Design review of a nanobody against a Spiroplasma PPC domain-containing protein

An aspartate on a target helix is the most distinctive residue of this site: in the starting model, a tyrosine, a histidine and an arginine from the binder all converge on it. The target is a PPC domain-containing protein from Spiroplasma, possibly just one domain of it, and the binder is a nanobody of 119 residues. Every structure and every effect on binding described here is computed, and none is measured.

Target sequence: MEIKERSNRILLIMNSGENIKAILNDVVFQYGIIEATIYGFGYCKEIEWGTLEKEDPIFYKKNFLKKTAIISSFNGSITDRNIHVHMSGIGTNNFIFSGHFISAISGENFSVTLDILKTE

Starting nanobody: QVQLVESGGGLVQPGGSLRLSCAASGSGSRLEFAGWYRQAPGEQRESVASMNVRGNTRYADSVKGRFTISRDNAKNTVALQMNSLKPEDTAVYYCHAFVRPRGVISLYWGQGTQVTVSS

Here is the predicted structure of the unmutated complex.
Amino acid sequence: MEIKERSNRILLIMNSGENIKAILNDVVFQYGIIEATIYGFGYCKEIEWGTLEKEDPIFYKKNFLKKTAIISSFNGSITDRNIHVHMSGIGTNNFIFSGHFISAISGENFSVTLDILKTE
Amino acid sequence: QVQLVESGGGLVQPGGSLRLSCAASGSGSRLEFAGWYRQAPGEQRESVASMNVRGNTRYADSVKGRFTISRDNAKNTVALQMNSLKPEDTAVYYCHAFVRPRGVISLYWGQGTQVTVSS
């Protein structure tokens, strides 16, 4: 992975085979990120996501795909140092999925931008 | 090219101690973020301890109070002091660091060192 820094923005360019959730946690800790917006896209080799199962309280059913997928959107925020991302993607045979991001292994051309919100 | 090399693993009895060390070498190998991950057989790799560029530390709940991460910037090393070791701490331990070899931060992993806690 490479990190490109530009003012309040950080671009993460991931290599294939990297743990996306673990990297995001390490980057939040490295840069002391309290608040930010997250957006990204690329391929993944495997992905775990939640879909809504209950509304009160909100409860997710976990889903897992161990195949290459296109991640068309990877959108979220960091608030109080906590990462919260929703994503959408498409696998083989036009399998479309969307939901709460739990974890993934990067594939080709996976990148994430963090737009850090300054407190001052 | 930057290399991370772990040392200090081995076999130890429960309640014992080990000190792991990770040396970074190569042009532009100054450590910024550094930390330790571990992987037990059949499990996913998990974060154990890390230190950011400001010297702040973070520990997994399972190791708090028993493990201490430290860094020597002059020697370009990161160390993990592991006390009160338990059989559950048995794993391959990996050094992991952000390094800026050409003004761009890159992520590196060491080869791993085995820690075995057994009677």

Numbering runs sequentially along each chain and follows no antibody scheme. The aspartate is target D26, and its partners are binder Y37, H96 and R58. Nearby on the helical face, target F29 and Q30 meet CDR1 and CDR2. CDR3 lies along the first residues of the target, where binder I105 and L107 pair backbone to backbone with target I3 and M1. Binder R100 forms a salt bridge with target E5, and binder F98 sits between the target's first residues and the helical face. Each variant is built on the current lead, initially the starting nanobody, and compared with it.

1. L31M replaces a CDR1 leucine that has no steady contact with the target. The substitution is predicted to improve binding, and this variant becomes the current lead. The methionine makes no steady contact either, so the interface does not explain the gain. An indirect effect on the shape of CDR1 is possible.

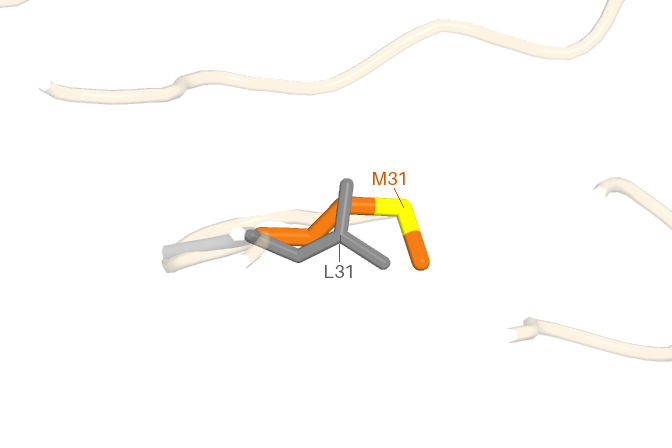
Binder L31M, with no target residue near enough to draw; in the close-ups the old side chain is gray, the new one orange and target residues blue. Each close-up shows one of several predicted models, with close polar atoms joined by dashes; the text counts only contacts that most of the models share.

2. E32V changes the next CDR1 residue, a glutamate that only grazes target Q30. The result is a large predicted loss, and the lead is unchanged. The variant cannot be placed on the target with confidence, so there are no new contacts to interpret. The small original contact does not account for so large an effect. A β-branched, hydrophobic valine may disturb the loop just before binder F33, which lies against the helical face.

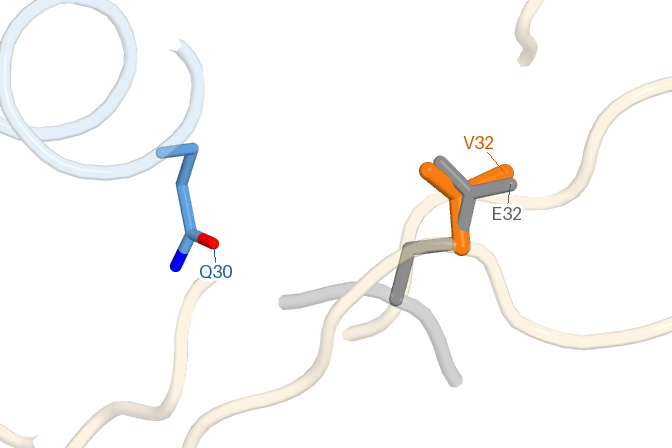
Binder E32V beside target Q30.

3. S50E puts a glutamate in CDR2, in place of a serine that rests against target F29. This variant is expected to be a much weaker binder and is set aside. No reliable bound arrangement emerges. A plausible reading is that a longer, charged side chain has too little room beside the aromatic ring, and that it brings negative charge close to target D26.

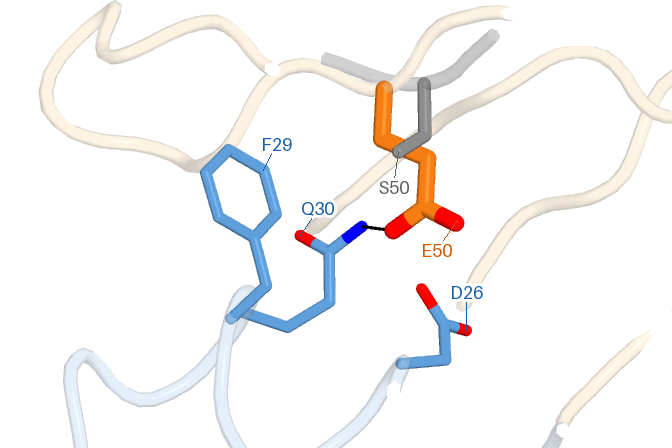
Binder S50E with target D26, F29 and Q30.

4. S106A removes the hydroxyl from a CDR3 serine that lightly brushes target M1 and E2. Predicted binding is essentially unchanged, so the lead keeps its serine. Alanine has the same marginal contacts, which suggests that the hydroxyl contributes little.

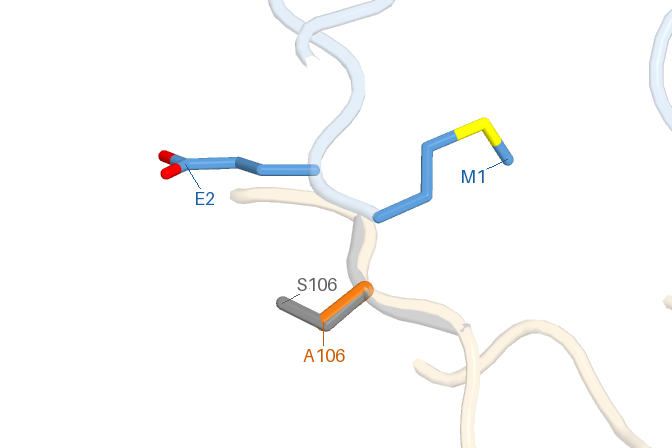
Binder S106A next to target M1 and E2.

5. S106K gives the same position, at the fringe of target M1 and E2, a long and positively charged side chain. It is expected to enhance affinity, and K106 joins M31 in the current lead. The lysine still only skims those target residues and forms no salt bridge. A loose attraction to E2 is conceivable, as is a better fit of lysine to the extended backbone here, but the contacts establish neither.

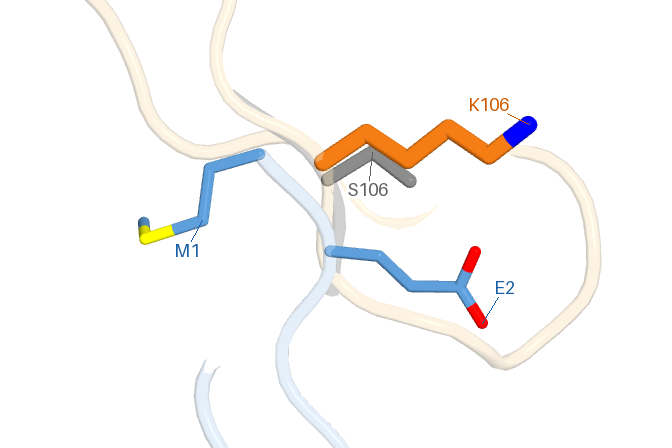
Binder S106K next to target M1 and E2.

6. I105H alters a CDR3 isoleucine that shares a backbone hydrogen bond with target I3 and lies against its side chain. The substitution is predicted to impair binding severely and is not kept. Yet the histidine retains both interactions, touches target Y31, and hydrogen bonds to target E5 and Y31. Elsewhere, binder Y37 gains contact with target A22, while binder N52 no longer rests on target Q30. The likely explanation is that a polar ring is a poor replacement for an aliphatic group against I3, and that the new hydrogen bonds do not repay the cost of taking it out of water. Additional contacts need not make a better predicted interface.

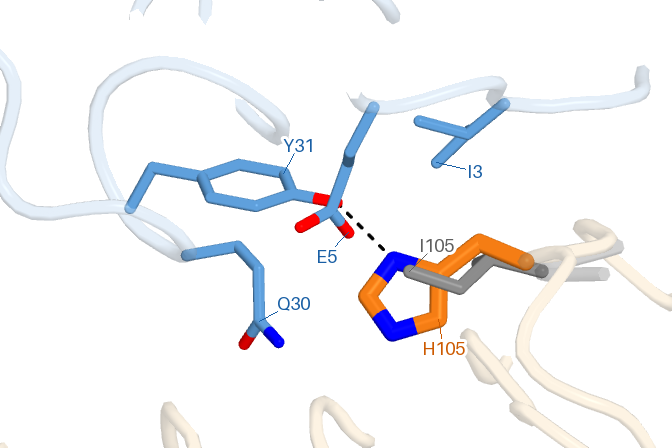
Binder I105H among target I3, E5, Q30 and Y31.

7. R54K exchanges one basic residue for another in CDR2, where the arginine just reaches target E120. There is no appreciable change in predicted affinity, and R54 stays. The lysine has no steady target contact, so the glancing encounter with E120 appears to be dispensable.

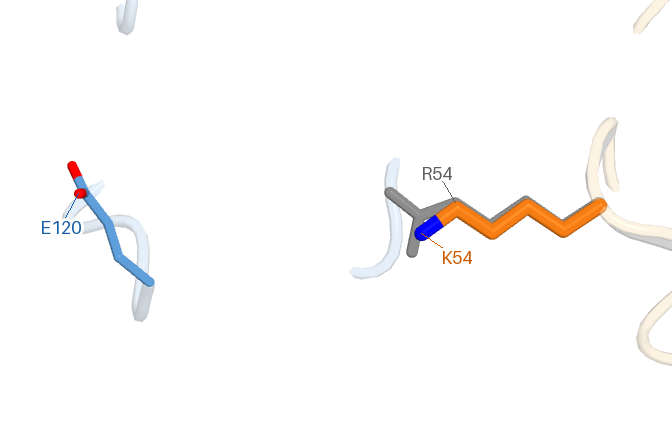
Binder R54K and target E120.

8. V53I enlarges a CDR2 valine whose side chain leans on target Q30 and whose backbone hydrogen bonds to it. The variant is expected to bind about as well as the current lead and does not replace it. Isoleucine reproduces both interactions. Extra hydrocarbon seems to earn nothing against this polar glutamine.

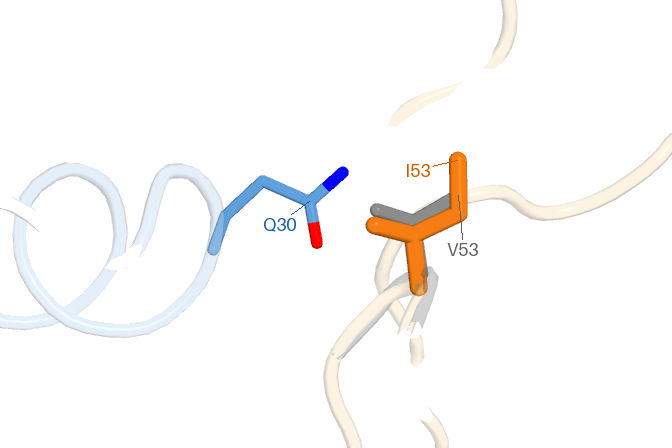
Binder V53I against target Q30.

9. K106Q removes the charge from the lysine that skims target M1 and E2, while keeping a long polar side chain. The predicted effect is neutral, and the lead retains K106. Glutamine grazes M1 alone. Since it performs about like lysine without a charge or an E2 contact, attraction to E2 is unlikely to be the main reason for the earlier predicted gain. Side-chain length or backbone preference fits the serine, alanine, lysine and glutamine results better, though this remains an inference.

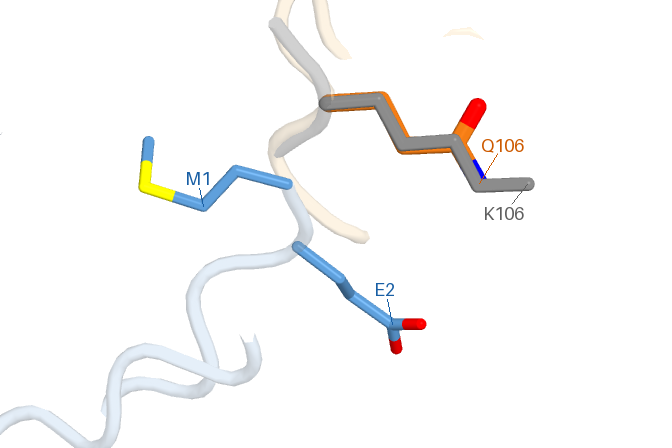
Binder K106Q next to target M1 and E2.

10. R58M replaces the CDR2 arginine that forms a salt bridge with target D26, hydrogen bonds to the backbone of target N25 and lies along target F29. This is expected to reduce affinity, so R58 is retained. Methionine preserves the F29 contact but loses both polar interactions. It can mimic the aliphatic stem of arginine and has nothing like its guanidinium tip, which points to those polar interactions as the source of the difference.

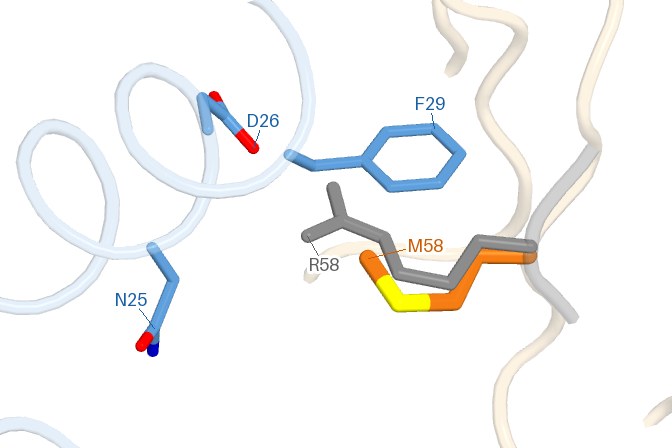
Binder R58M with target N25, D26 and F29.

11. F98N puts a small polar residue in place of the CDR3 phenylalanine that, in the starting model, touches target M1, I3, D26, V27 and Q30. A large predicted loss follows, and the variant is dropped. Its position on the target is too uncertain to assign contacts. The ring probably fills a largely hydrophobic hollow between the target's first residues and the helical face, which asparagine would leave underfilled and lined with an unsatisfied amide.

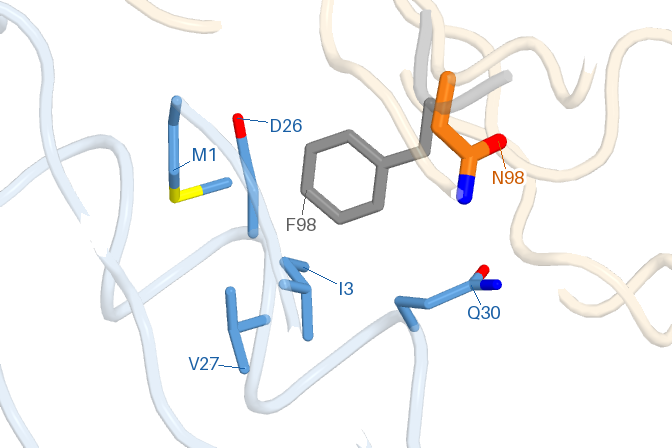
Binder F98N, laid onto the earlier design's pose, with target M1, I3, D26, V27 and Q30.

12. K106P introduces proline where the lysine makes slight contact with target M1 and E2. This variant is expected to be a far weaker binder, and K106 remains. Proline has the same slight contacts, but its neighbours shift: binder I105 loses its side-chain contact with target I3 and meets target E5, while binder V104 picks up target K4. Position 106 lies between the residues that pair with the target backbone, and proline's constrained ring probably distorts that stretch. As with I105H, a large predicted loss accompanies a change in what sits against I3.

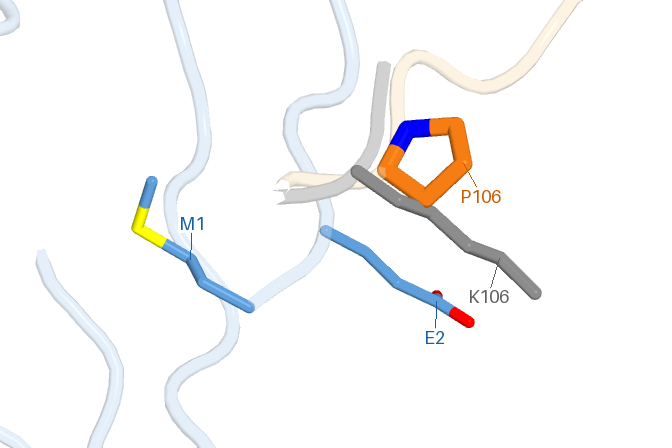
Binder K106P next to target M1 and E2.

13. F33Y adds a hydroxyl to the CDR1 ring that lies against target D26, F29 and Q30. Binding is predicted to stay about the same, and the lead keeps F33. Tyrosine maintains those contacts and adds a hydrogen bond to D26. That aspartate already has polar partners, so another may do little more than offset the water the hydroxyl gives up.

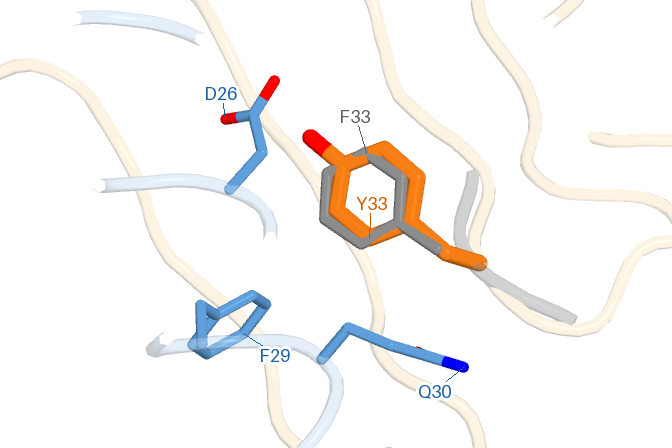
Binder F33Y with target D26, F29 and Q30.

14. V53S makes the CDR2 residue smaller and polar, where valine leans on target Q30 and hydrogen bonds to it through the backbone. The outcome is a predicted gain, and S53 enters the current lead alongside M31 and K106. Serine keeps the backbone bond and trades the nonpolar contact for a side-chain hydrogen bond to Q30. Taken with the neutral V53I result, this suggests that the glutamine is better served here by a polar partner than by hydrophobic bulk.

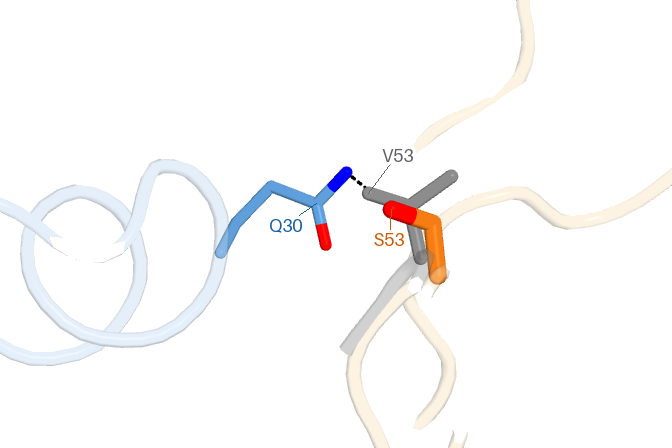
Binder V53S against target Q30.

15. N56E brings a negative charge to a CDR2 position where asparagine rests on target F29. Predicted affinity hardly moves, and the substitution is not adopted. Glutamate makes the same contact. Unlike position 50, which also starts out touching F29, this position accepts an acid, perhaps because the carboxylate can remain in solvent.

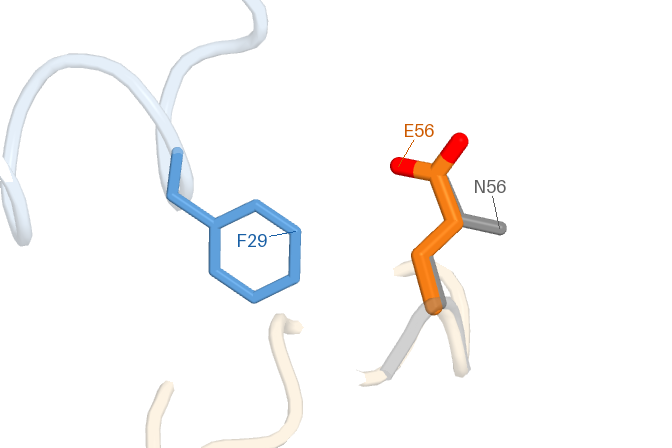
Binder N56E beside target F29.

16. L107W enlarges the CDR3 leucine that pairs with the backbone of target M1 and nestles against target M1 and I23. The substitution is predicted to impair binding, so L107 stays. Tryptophan keeps these interactions and extends to target D26, while binder I105 gains a contact with target E5. The indole may be too large for the space, crowding the polar surroundings of D26 and nudging the CDR3 strand.

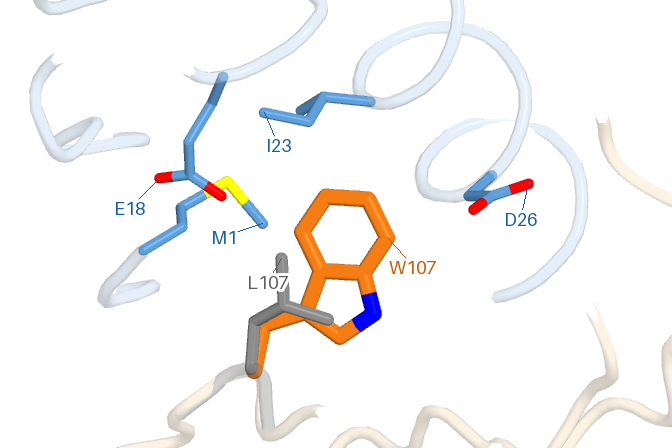
Binder L107W with target M1, E18, I23 and D26.

17. N56P places proline at the CDR2 asparagine that touches target F29. Neither a gain nor a loss is predicted, and N56 remains in the lead. Proline also lies against F29. With asparagine, glutamate and proline performing alike, this contact seems to need no particular chemistry, and the backbone here appears to accept a restraint that position 106 does not.

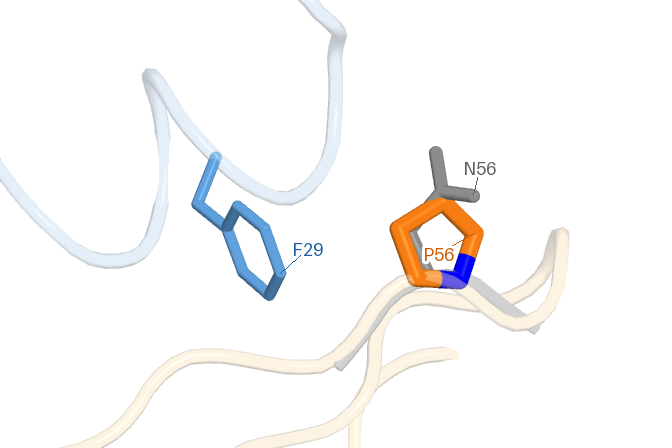
Binder N56P beside target F29.

18. T57M lengthens a CDR2 threonine that has only a marginal contact with target F29. The variant is expected to match the current lead, which is left as it is. Methionine likewise just brushes F29, suggesting that the added length points away from the interface.

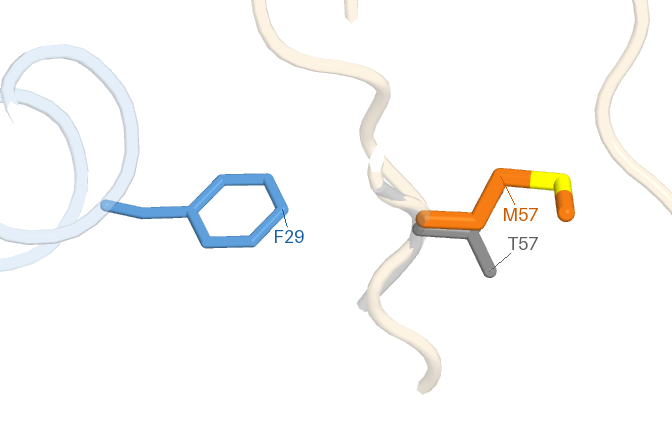
Binder T57M near target F29.

The best design overall carries L31M, V53S and S106K. It is expected to be a much stronger binder than the starting nanobody, and its interface is modelled with confidence. Relative to the start, binder Y37 also touches target A22, whereas the contacts of binder S50 with target F29 and of binder H96 and F98 with target D26 are no longer evident.

Final nanobody: QVQLVESGGGLVQPGGSLRLSCAASGSGSRMEFAGWYRQAPGEQRESVASMNSRGNTRYADSVKGRFTISRDNAKNTVALQMNSLKPEDTAVYYCHAFVRPRGVIKLYWGQGTQVTVSS

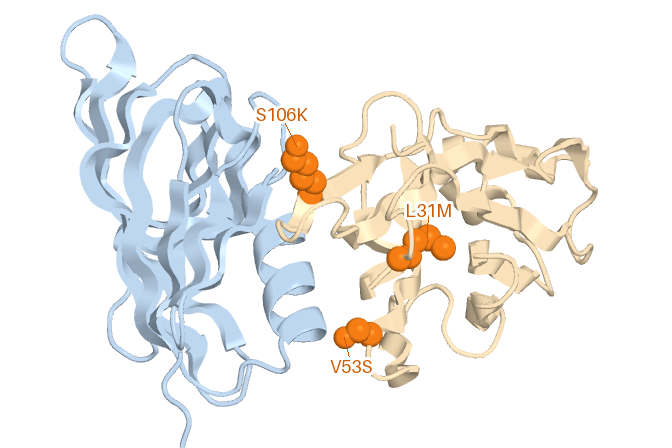
The whole final complex, with the target in pale blue, the binder in pale orange and the side chains that differ from the start as orange spheres.

For this target, the predictions favor a hydrophobic CDR3 anchor next to a polar grip on the helical face. The anchor calls for a large nonpolar ring at binder position 98, an aliphatic side chain at 105 against target I3, and a leucine-sized one at 107 against target M1 and I23, with the backbone pairing at 105 and 107 intact. On the helical face, the predictions favor arginine at binder 58 for target D26 and N25, a small hydrogen-bonding residue at 53 for target Q30, and a small residue at 50. Phenylalanine and tyrosine serve about equally at 33. Binder Y37, N52, R100 and V104 also contact the target in the final model, but no variant tests their value.

At the margins of the binder, the predictions favor methionine over leucine at 31 and a long polar residue at 106, although direct contacts explain neither preference. Positions 54, 56 and 57 tolerate the substitutions tried. The changes to avoid, on these predictions, are valine at 32, glutamate at 50, loss of the arginine's polar tip at 58, a small polar residue at 98, histidine at 105, proline at 106 and tryptophan at 107.